Antibody variants against a Lysinibacillus CDI immunity protein

The target is a CDI immunity protein domain-containing protein from Lysinibacillus: MRTLMEIENPMVLGRIDYPDAPYEPAVSFEMHDDFGSFIACGDVYFEIGDALIHIDNISDYLAAGYKDYTTYDMSDSKVIEYVEKHYGFAHTKK

The starting antibody Fv, numbered sequentially along its heavy (H:) and light (L:) chains, is: VH: QVQLQQSGPRLVRPSQTLSLTCAISGDSVSSTSSDWSWIRQSPSRGLEWLGRTLYRSSWRNDYAVSVKSRITVNPDTSRNQFTLQLNSVTPEDTALYYCARRWNKSGPGYFDYWGQGTLVTVSS VL: QSALTQPASVSGSPGQSITISCTGTSSNINFVNFVTWYQQHPDKAPKVLLYRADTRASGVSSRFSGSKSGNTASLTISGLQAEDQADYHCSSHAKGSWLVFGGGTKLTVL

A model of the two together, with the target as the first chain:
Amino acid sequence: MRTLMEIENPMVLGRIDYPDAPYEPAVSFEMHDDFGSFIACGDVYFEIGDALIHIDNISDYLAAGYKDYTTYDMSDSKVIEYVEKHYGFAHTKK
Amino acid sequence: QVQLQQSGPRLVRPSQTLSLTCAISGDSVSSTSSDWSWIRQSPSRGLEWLGRTLYRSSWRNDYAVSVKSRITVNPDTSRNQFTLQLNSVTPEDTALYYCARRWNKSGPGYFDYWGQGTLVTVSS
Amino acid sequence: QSALTQPASVSGSPGQSITISCTGTSSNINFVNFVTWYQQHPDKAPKVLLYRADTRASGVSSRFSGSKSGNTASLTISGLQAEDQADYHCSSHAKGSWLVFGGGTKLTVL
Repeated sequence: MRTLMEIENPMVLGRIDYPDAPYEPAVSFEMHDDFGSFIACGDVYFEIGDALIHIDNISDYLAAGYKDYTTYDMSDSKVIEYVEKHYGFAHTKK
Repeated sequence: QVQLQQSGPRLVRPSQTLSLTCAISGDSVSSTSSDWSWIRQSPSRGLEWLGRTLYRSSWRNDYAVSVKSRITVNPDTSRNQFTLQLNSVTPEDTALYYCARRWNKSGPGYFDYWGQGTLVTVSS
Repeated sequence: QSALTQPASVSGSPGQSITISCTGTSSNINFVNFVTWYQQHPDKAPKVLLYRADTRASGVSSRFSGSKSGNTASLTISGLQAEDQADYHCSSHAKGSWLVFGGGTKLTVL
């Protein structure tokens, strides 16, 4: 699925709190996964169909949605490899 | 064996900040296999998850929408504890407050250890 | 108002079976299908009974069973005993709020 990064100006949002306030796109500062968990810069999250799932929630997501309990005992790097092989795409928030 | 011991004042005046502490033994607040929550209980609303703190590659917090603007949950690694701060309280914040651990790895993802509970009354 | 709807009370006689419902929406119970049931005796913290809707936690009697259909999860207690008199709570992951609970059900054993 195409993300906001593929549109002409995906992360642009004007915020004028003060005359000289820095330009602040709302999407780039307050990204949340489908559970409501905040996705900070540097965090890994997964795109699985239309779902966005923070790496800290992915095991619960796979267990509940797919009855797949495989990732509960995996390191983060193995979780990333597993999810990309079987389900969707891993991203790191910029 | 994991134990959670709560402390903090039981009476708070409206508009003040409610502050509670949960001390942990038998696990670490910085454990990458656990997350640490505050949950409250009242007769009118039942159990209500308020927020959590957890450490993975960095410290993270998640908060319930209903209290998001007023809540902070902070870890303290040196004392092996975590705290709840709830600002601008009203009588509707009167409840029995629990801290709880959720085991994330190798486990089923439910709250397996709870503190003893602290009944907080918000009243003038 | 609780995000998940449970009956306020249920009663049964020793030896009978009872069922407690937990009804939500596509944004919680059917978001990730991860329902947890807790038992709570007076003056005690909740204790887990079931997770993932139908799986018993370690040490929980087989008299407790669970199911989920659509937006409704159910806890069934068979062979009611006096010690089953307690409050029962359901929880689910929820879109946008991580976790929500039901309002709780008081079970009376007559």

All structures and binding outcomes here are computer predictions, not measurements.

What does H:D35A + L:K95R do to the starting design, whose contacts cannot be modelled reliably? This pair, in CDR-H1 and CDR-L3, is predicted to bind more weakly, so the start remains the working design. The variant has no dependable pose either, leaving the cause unknown.

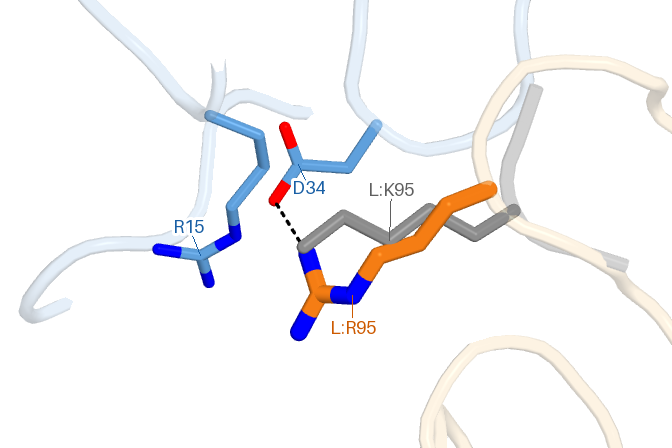
L:K95R is shown with target Arg15 and Asp34, with the old side chain gray, the new one orange and the target's residues blue. In every panel, a dashed line is a polar contact in that particular model; only those that persist from model to model count as bonds in the text.

What about L:N30Y, which replaces a CDR-L1 asparagine whose contacts are likewise unknown? The variant is predicted to bind more tightly and becomes the working design. The complex now has a credible pose, with L:Tyr30 against target Tyr61. The larger aromatic side chain probably reaches a helix surface that asparagine cannot cover.

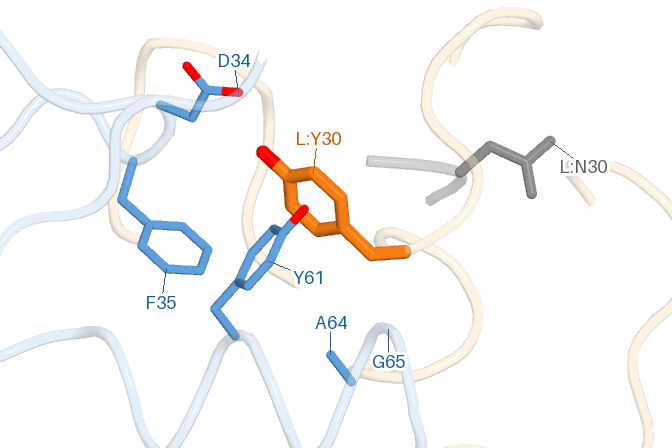
L:N30Y is shown with target Asp34, Phe35, Tyr61 and Ala64.

How does L:R52Y + L:G96N fare? In CDR-L2, L:Arg52 lies against target Tyr69 and hydrogen-bonds to it, while L:Gly96 in CDR-L3 bonds backbone to backbone with target Asp34. Predicted binding is weaker. L:Tyr52 bonds to target Asp60 and Tyr72 and rests on Ala63 and Ala64, but L:Asn96 holds no lasting contact. The lost backbone bond may outweigh the gains, though neither substitution is tested alone.

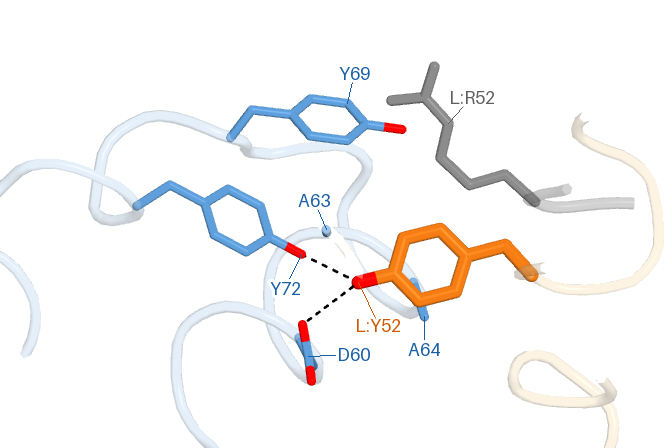
L:R52Y is shown with target Asp60, Ala63, Ala64, Tyr69 and Tyr72.

What follows from H:G107Y, at a CDR-H3 glycine that grazes target Tyr69 and Tyr72? The variant is predicted to bind more weakly. Its placement becomes uncertain, perhaps because the loop needs glycine's small size or flexibility.

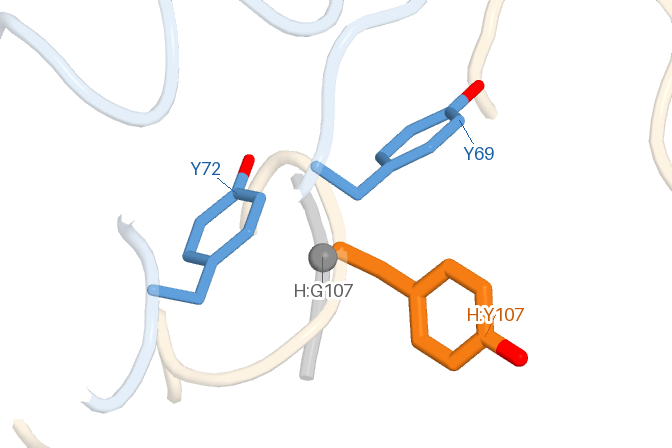
H:G107Y is shown with target Tyr69 and Tyr72.

What happens when L:Y30F removes the hydroxyl from the ring resting on target Tyr61? Binding is expected to weaken. No reliable pose remains, which suggests that the hydroxyl matters as well as the ring.

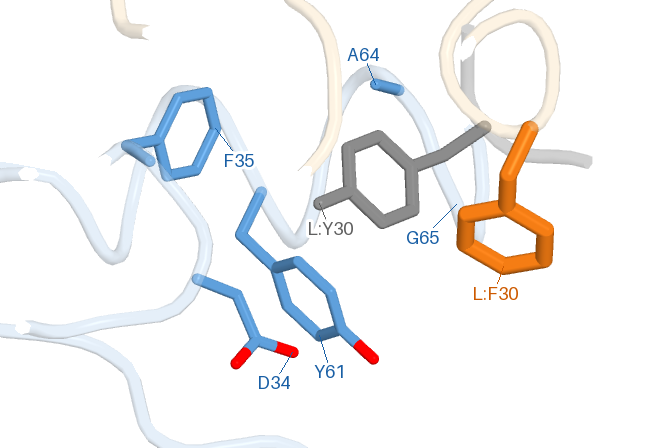
L:Y30F is shown with target Asp34, Phe35 and Tyr61.

What does L:Y30L + L:N33L do in CDR-L1? L:Tyr30 touches target Tyr61, and L:Asn33 sits against target Ala64 and hydrogen-bonds to its backbone. This variant is predicted to bind far more weakly, and it cannot be placed with confidence. Leucine offers neither a ring nor side-chain hydrogen bonds, so either substitution could be responsible.

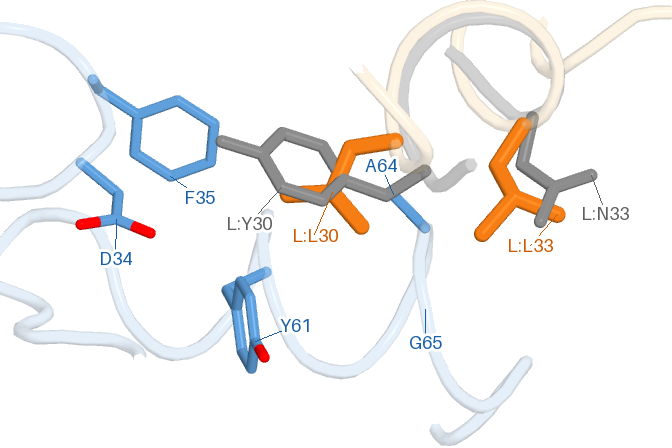
L:Y30L + L:N33L is shown with target Asp34, Phe35, Tyr61 and Ala64.

And L:Y30I, which puts a branched side chain where tyrosine meets target Tyr61? It is predicted to bind more weakly than the working design. L:Ile30 finds no steady partner. Although L:Phe31 gains contact with target Ala64, L:Phe34 leaves target Phe35 and L:Arg52 loses its bond to target Tyr69. Hydrophobicity alone seems insufficient here.

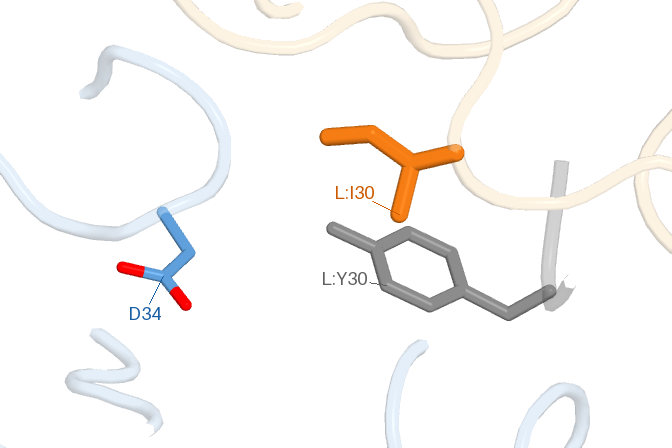
L:Y30I is shown with target Asp34.

What is the effect of H:R60V in CDR-H2? H:Arg60 forms salt bridges with target Asp43 and Asp56 and hydrogen-bonds to target His54 and the Phe38 backbone. The prediction is weaker binding, with no trustworthy pose. Short, neutral valine presumably cannot replace a long, positive side chain at this acidic patch.

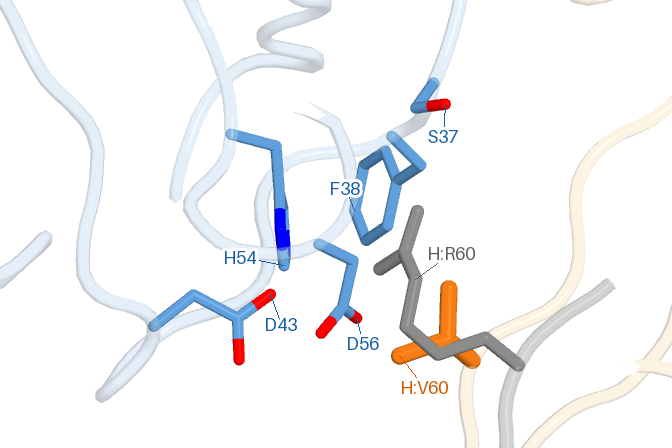
H:R60V is shown with target Phe38, Asp43, His54 and Asp56.

How does H:R52Y + H:S106W compare? H:Arg52 in CDR-H2 hydrogen-bonds to target Asn57, and H:Ser106 in CDR-H3 brushes target Tyr72. The pair is predicted to bind more weakly. H:Tyr52 only skims target Asp56, as H:Trp106 does target Tyr69, Tyr72 and Asp73, while H:Arg60 trades its salt bridge with target Asp43 for one with Asp76. The bulky rings may shift the interface without fitting snugly themselves.

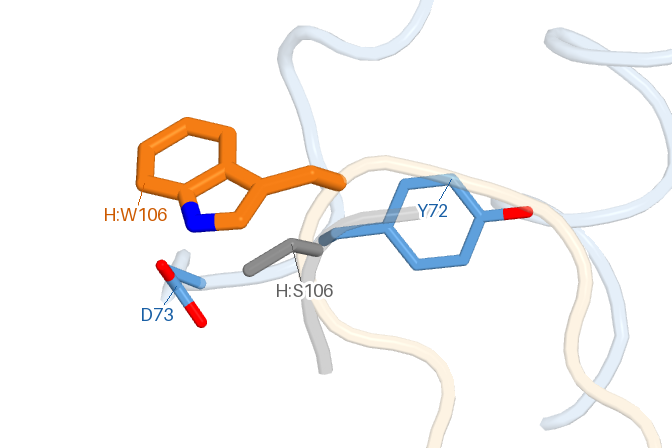
H:S106W is shown with target Tyr72 and Asp73.

What comes of H:G109P, at a CDR-H3 glycine with no consistent target contact? The variant is predicted to bind more tightly, so this substitution joins L:N30Y in the working design. H:Pro109 only grazes target Asp60. H:Ser106 gains a hydrogen bond to target Asp73, but H:Pro108 leaves target Ala63 and Tyr69, and H:Arg60 loses its bond to target Phe38. These contacts do not clearly explain the gain; proline may stiffen the loop in a useful shape.

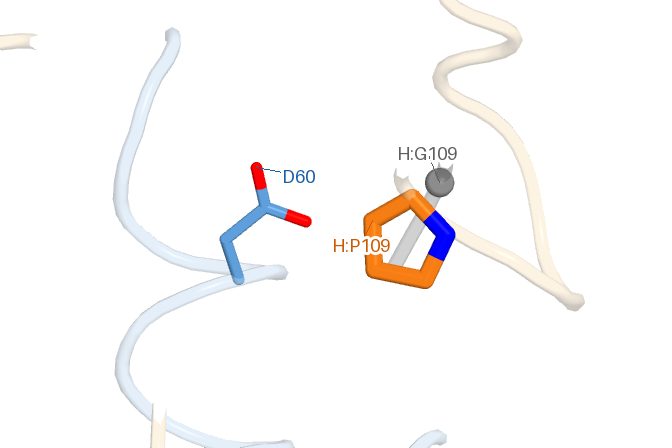
H:G109P is shown with target Asp60.

What if H:K105F replaces the CDR-H3 lysine that lightly touches target Tyr72 and Asp73? Predicted binding is far weaker, and the pose becomes unreliable. Such faint contacts hardly account for this, although a positive charge near target Asp73 may matter.

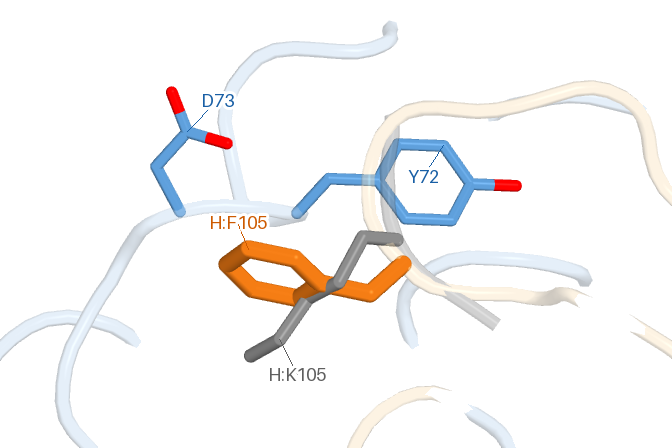
H:K105F is shown with target Tyr72 and Asp73.

Where does H:R52Y + H:S106R lead, given that H:Arg52 hydrogen-bonds to target Asn57 and H:Ser106 now bonds to target Asp73? The variant is predicted to bind far more weakly. No convincing pose emerges. Losing the arginine's bond or crowding the serine's site could each contribute.

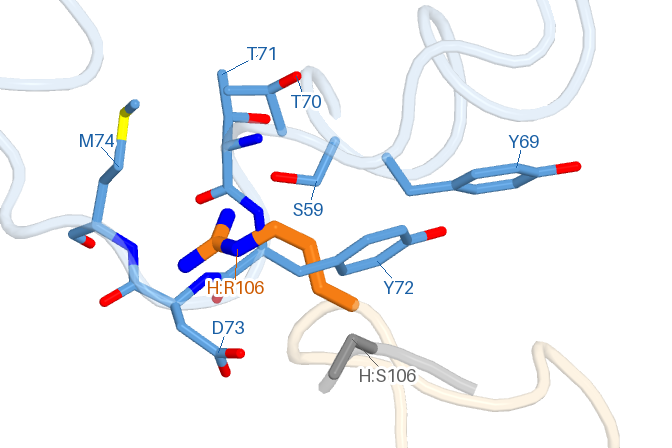
H:S106R is shown with target Tyr69, Tyr72 and Asp73.

What does H:R52T do on its own to the arginine bonded to target Asn57? Much weaker binding is predicted. H:Thr52 makes no stable contact and H:Arg56 leaves target Asp56, despite new contacts elsewhere with target Phe35 and Phe38. Together with the tyrosine variants, this suggests that the position needs arginine's reach and hydrogen-bonding tip.

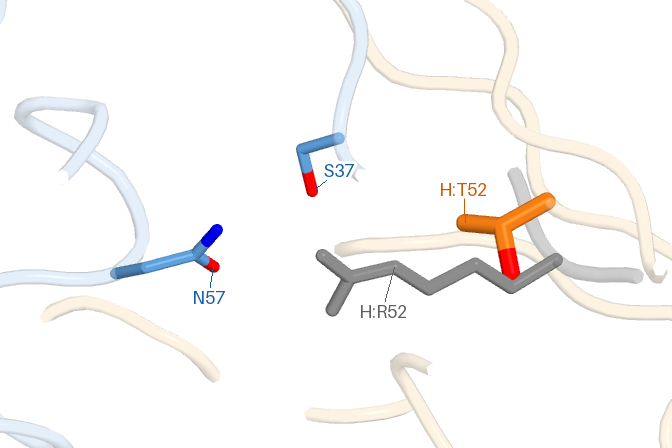
H:R52T is shown with target Ser37 and Asn57.

How about L:F31G + L:S97Q? L:Phe31 in CDR-L1 has no steady target partner, and L:Ser97 in CDR-L3 bonds backbone to backbone with target Phe35. The variant is predicted to bind far more tightly, and both substitutions enter the working design. L:Gln97 keeps the backbone bond, and L:Gly31 just brushes target Ala64, against which L:Asn33 no longer packs. L:Tyr30 now hydrogen-bonds to the side chain and backbone of target Asp34, and H:Pro109 meets target Tyr72. Removing the ring may let CDR-L1 settle closer, but the credit cannot be divided between the substitutions.

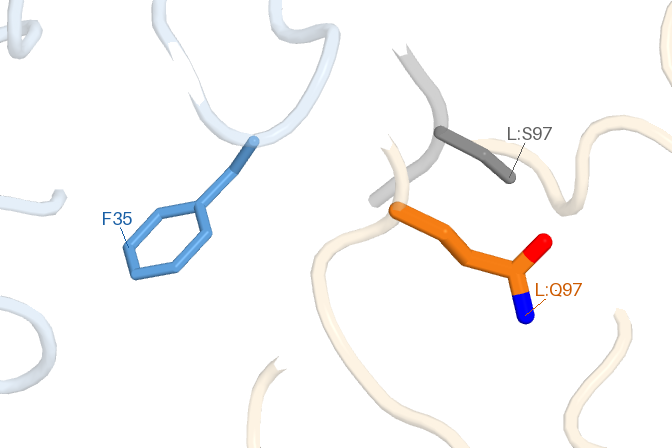
L:S97Q is shown with target Phe35.

What results from H:R60S + L:Y30T? H:Arg60 lies against target His54 and forms a salt bridge with Asp56, while L:Tyr30 bonds to target Asp34 and nestles among Phe35, Tyr61 and Ala64. The pair is predicted to bind far more weakly, with no dependable pose. Both replacements carry a hydroxyl but are probably too short to maintain those contacts, and serine also lacks the charge.

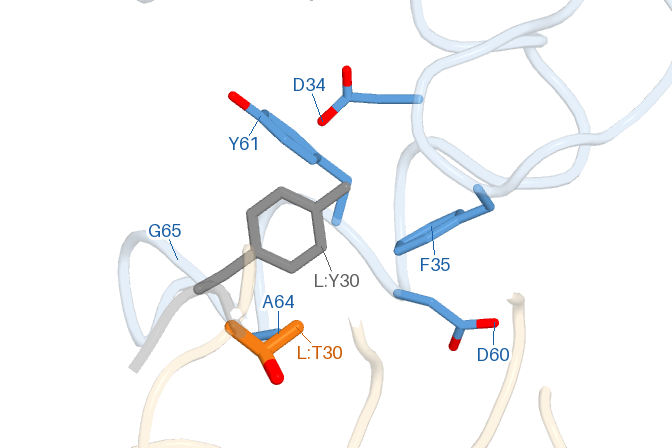
L:Y30T is shown with target Asp34, Phe35, Tyr61 and Ala64.

The best design overall carries H:G109P + L:N30Y + L:F31G + L:S97Q. It has a confidently modelled interface and is predicted to bind far more tightly than the start. Its sequence is: VH: QVQLQQSGPRLVRPSQTLSLTCAISGDSVSSTSSDWSWIRQSPSRGLEWLGRTLYRSSWRNDYAVSVKSRITVNPDTSRNQFTLQLNSVTPEDTALYYCARRWNKSGPPYFDYWGQGTLVTVSS VL: QSALTQPASVSGSPGQSITISCTGTSSNIYGVNFVTWYQQHPDKAPKVLLYRADTRASGVSSRFSGSKSGNTASLTISGLQAEDQADYHCSSHAKGQWLVFGGGTKLTVL

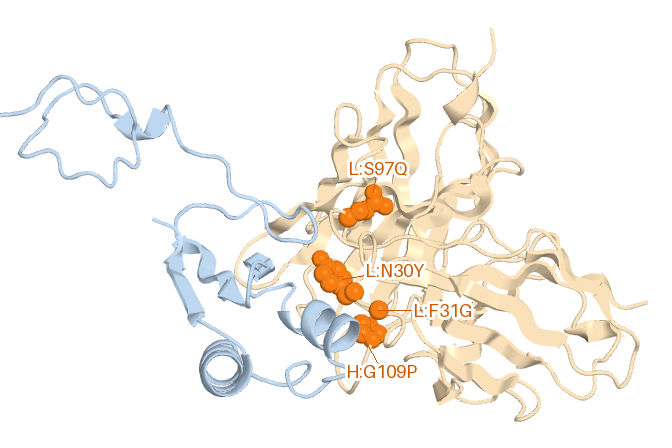
The whole final complex is shown with the target pale blue, the binder pale orange and the side chains that differ from the start as orange spheres.

What does this target want from a binder? In the light chain, the predictions favor L:Tyr30, which combines ring packing near target Phe35 and Tyr61 with hydrogen bonding to Asp34. They also favor L:Gly31 and L:Gln97, taken as a pair. The backbone of L:Gly96, L:Gln97 and L:Trp98 pairs with that of target Asp34 and Phe35, while L:Phe34 and L:His93 cover the target helix around Ala64.

In the heavy chain, the predictions favor long, positive side chains facing a polar, acidic surface: H:Arg52 at target Asn57, H:Arg60 at target Asp56 and H:Lys105 at the backbone of target Tyr72. H:Arg102 also forms a salt bridge with target Asp60, though no variant tests it. CDR-H3 does best with H:Pro109 and the small H:Ser106 and H:Gly107.

The predictions argue against replacing L:Tyr30 with a purely hydrophobic residue, removing the tested heavy-chain positive charges, or placing aromatic rings at H:105 to H:107.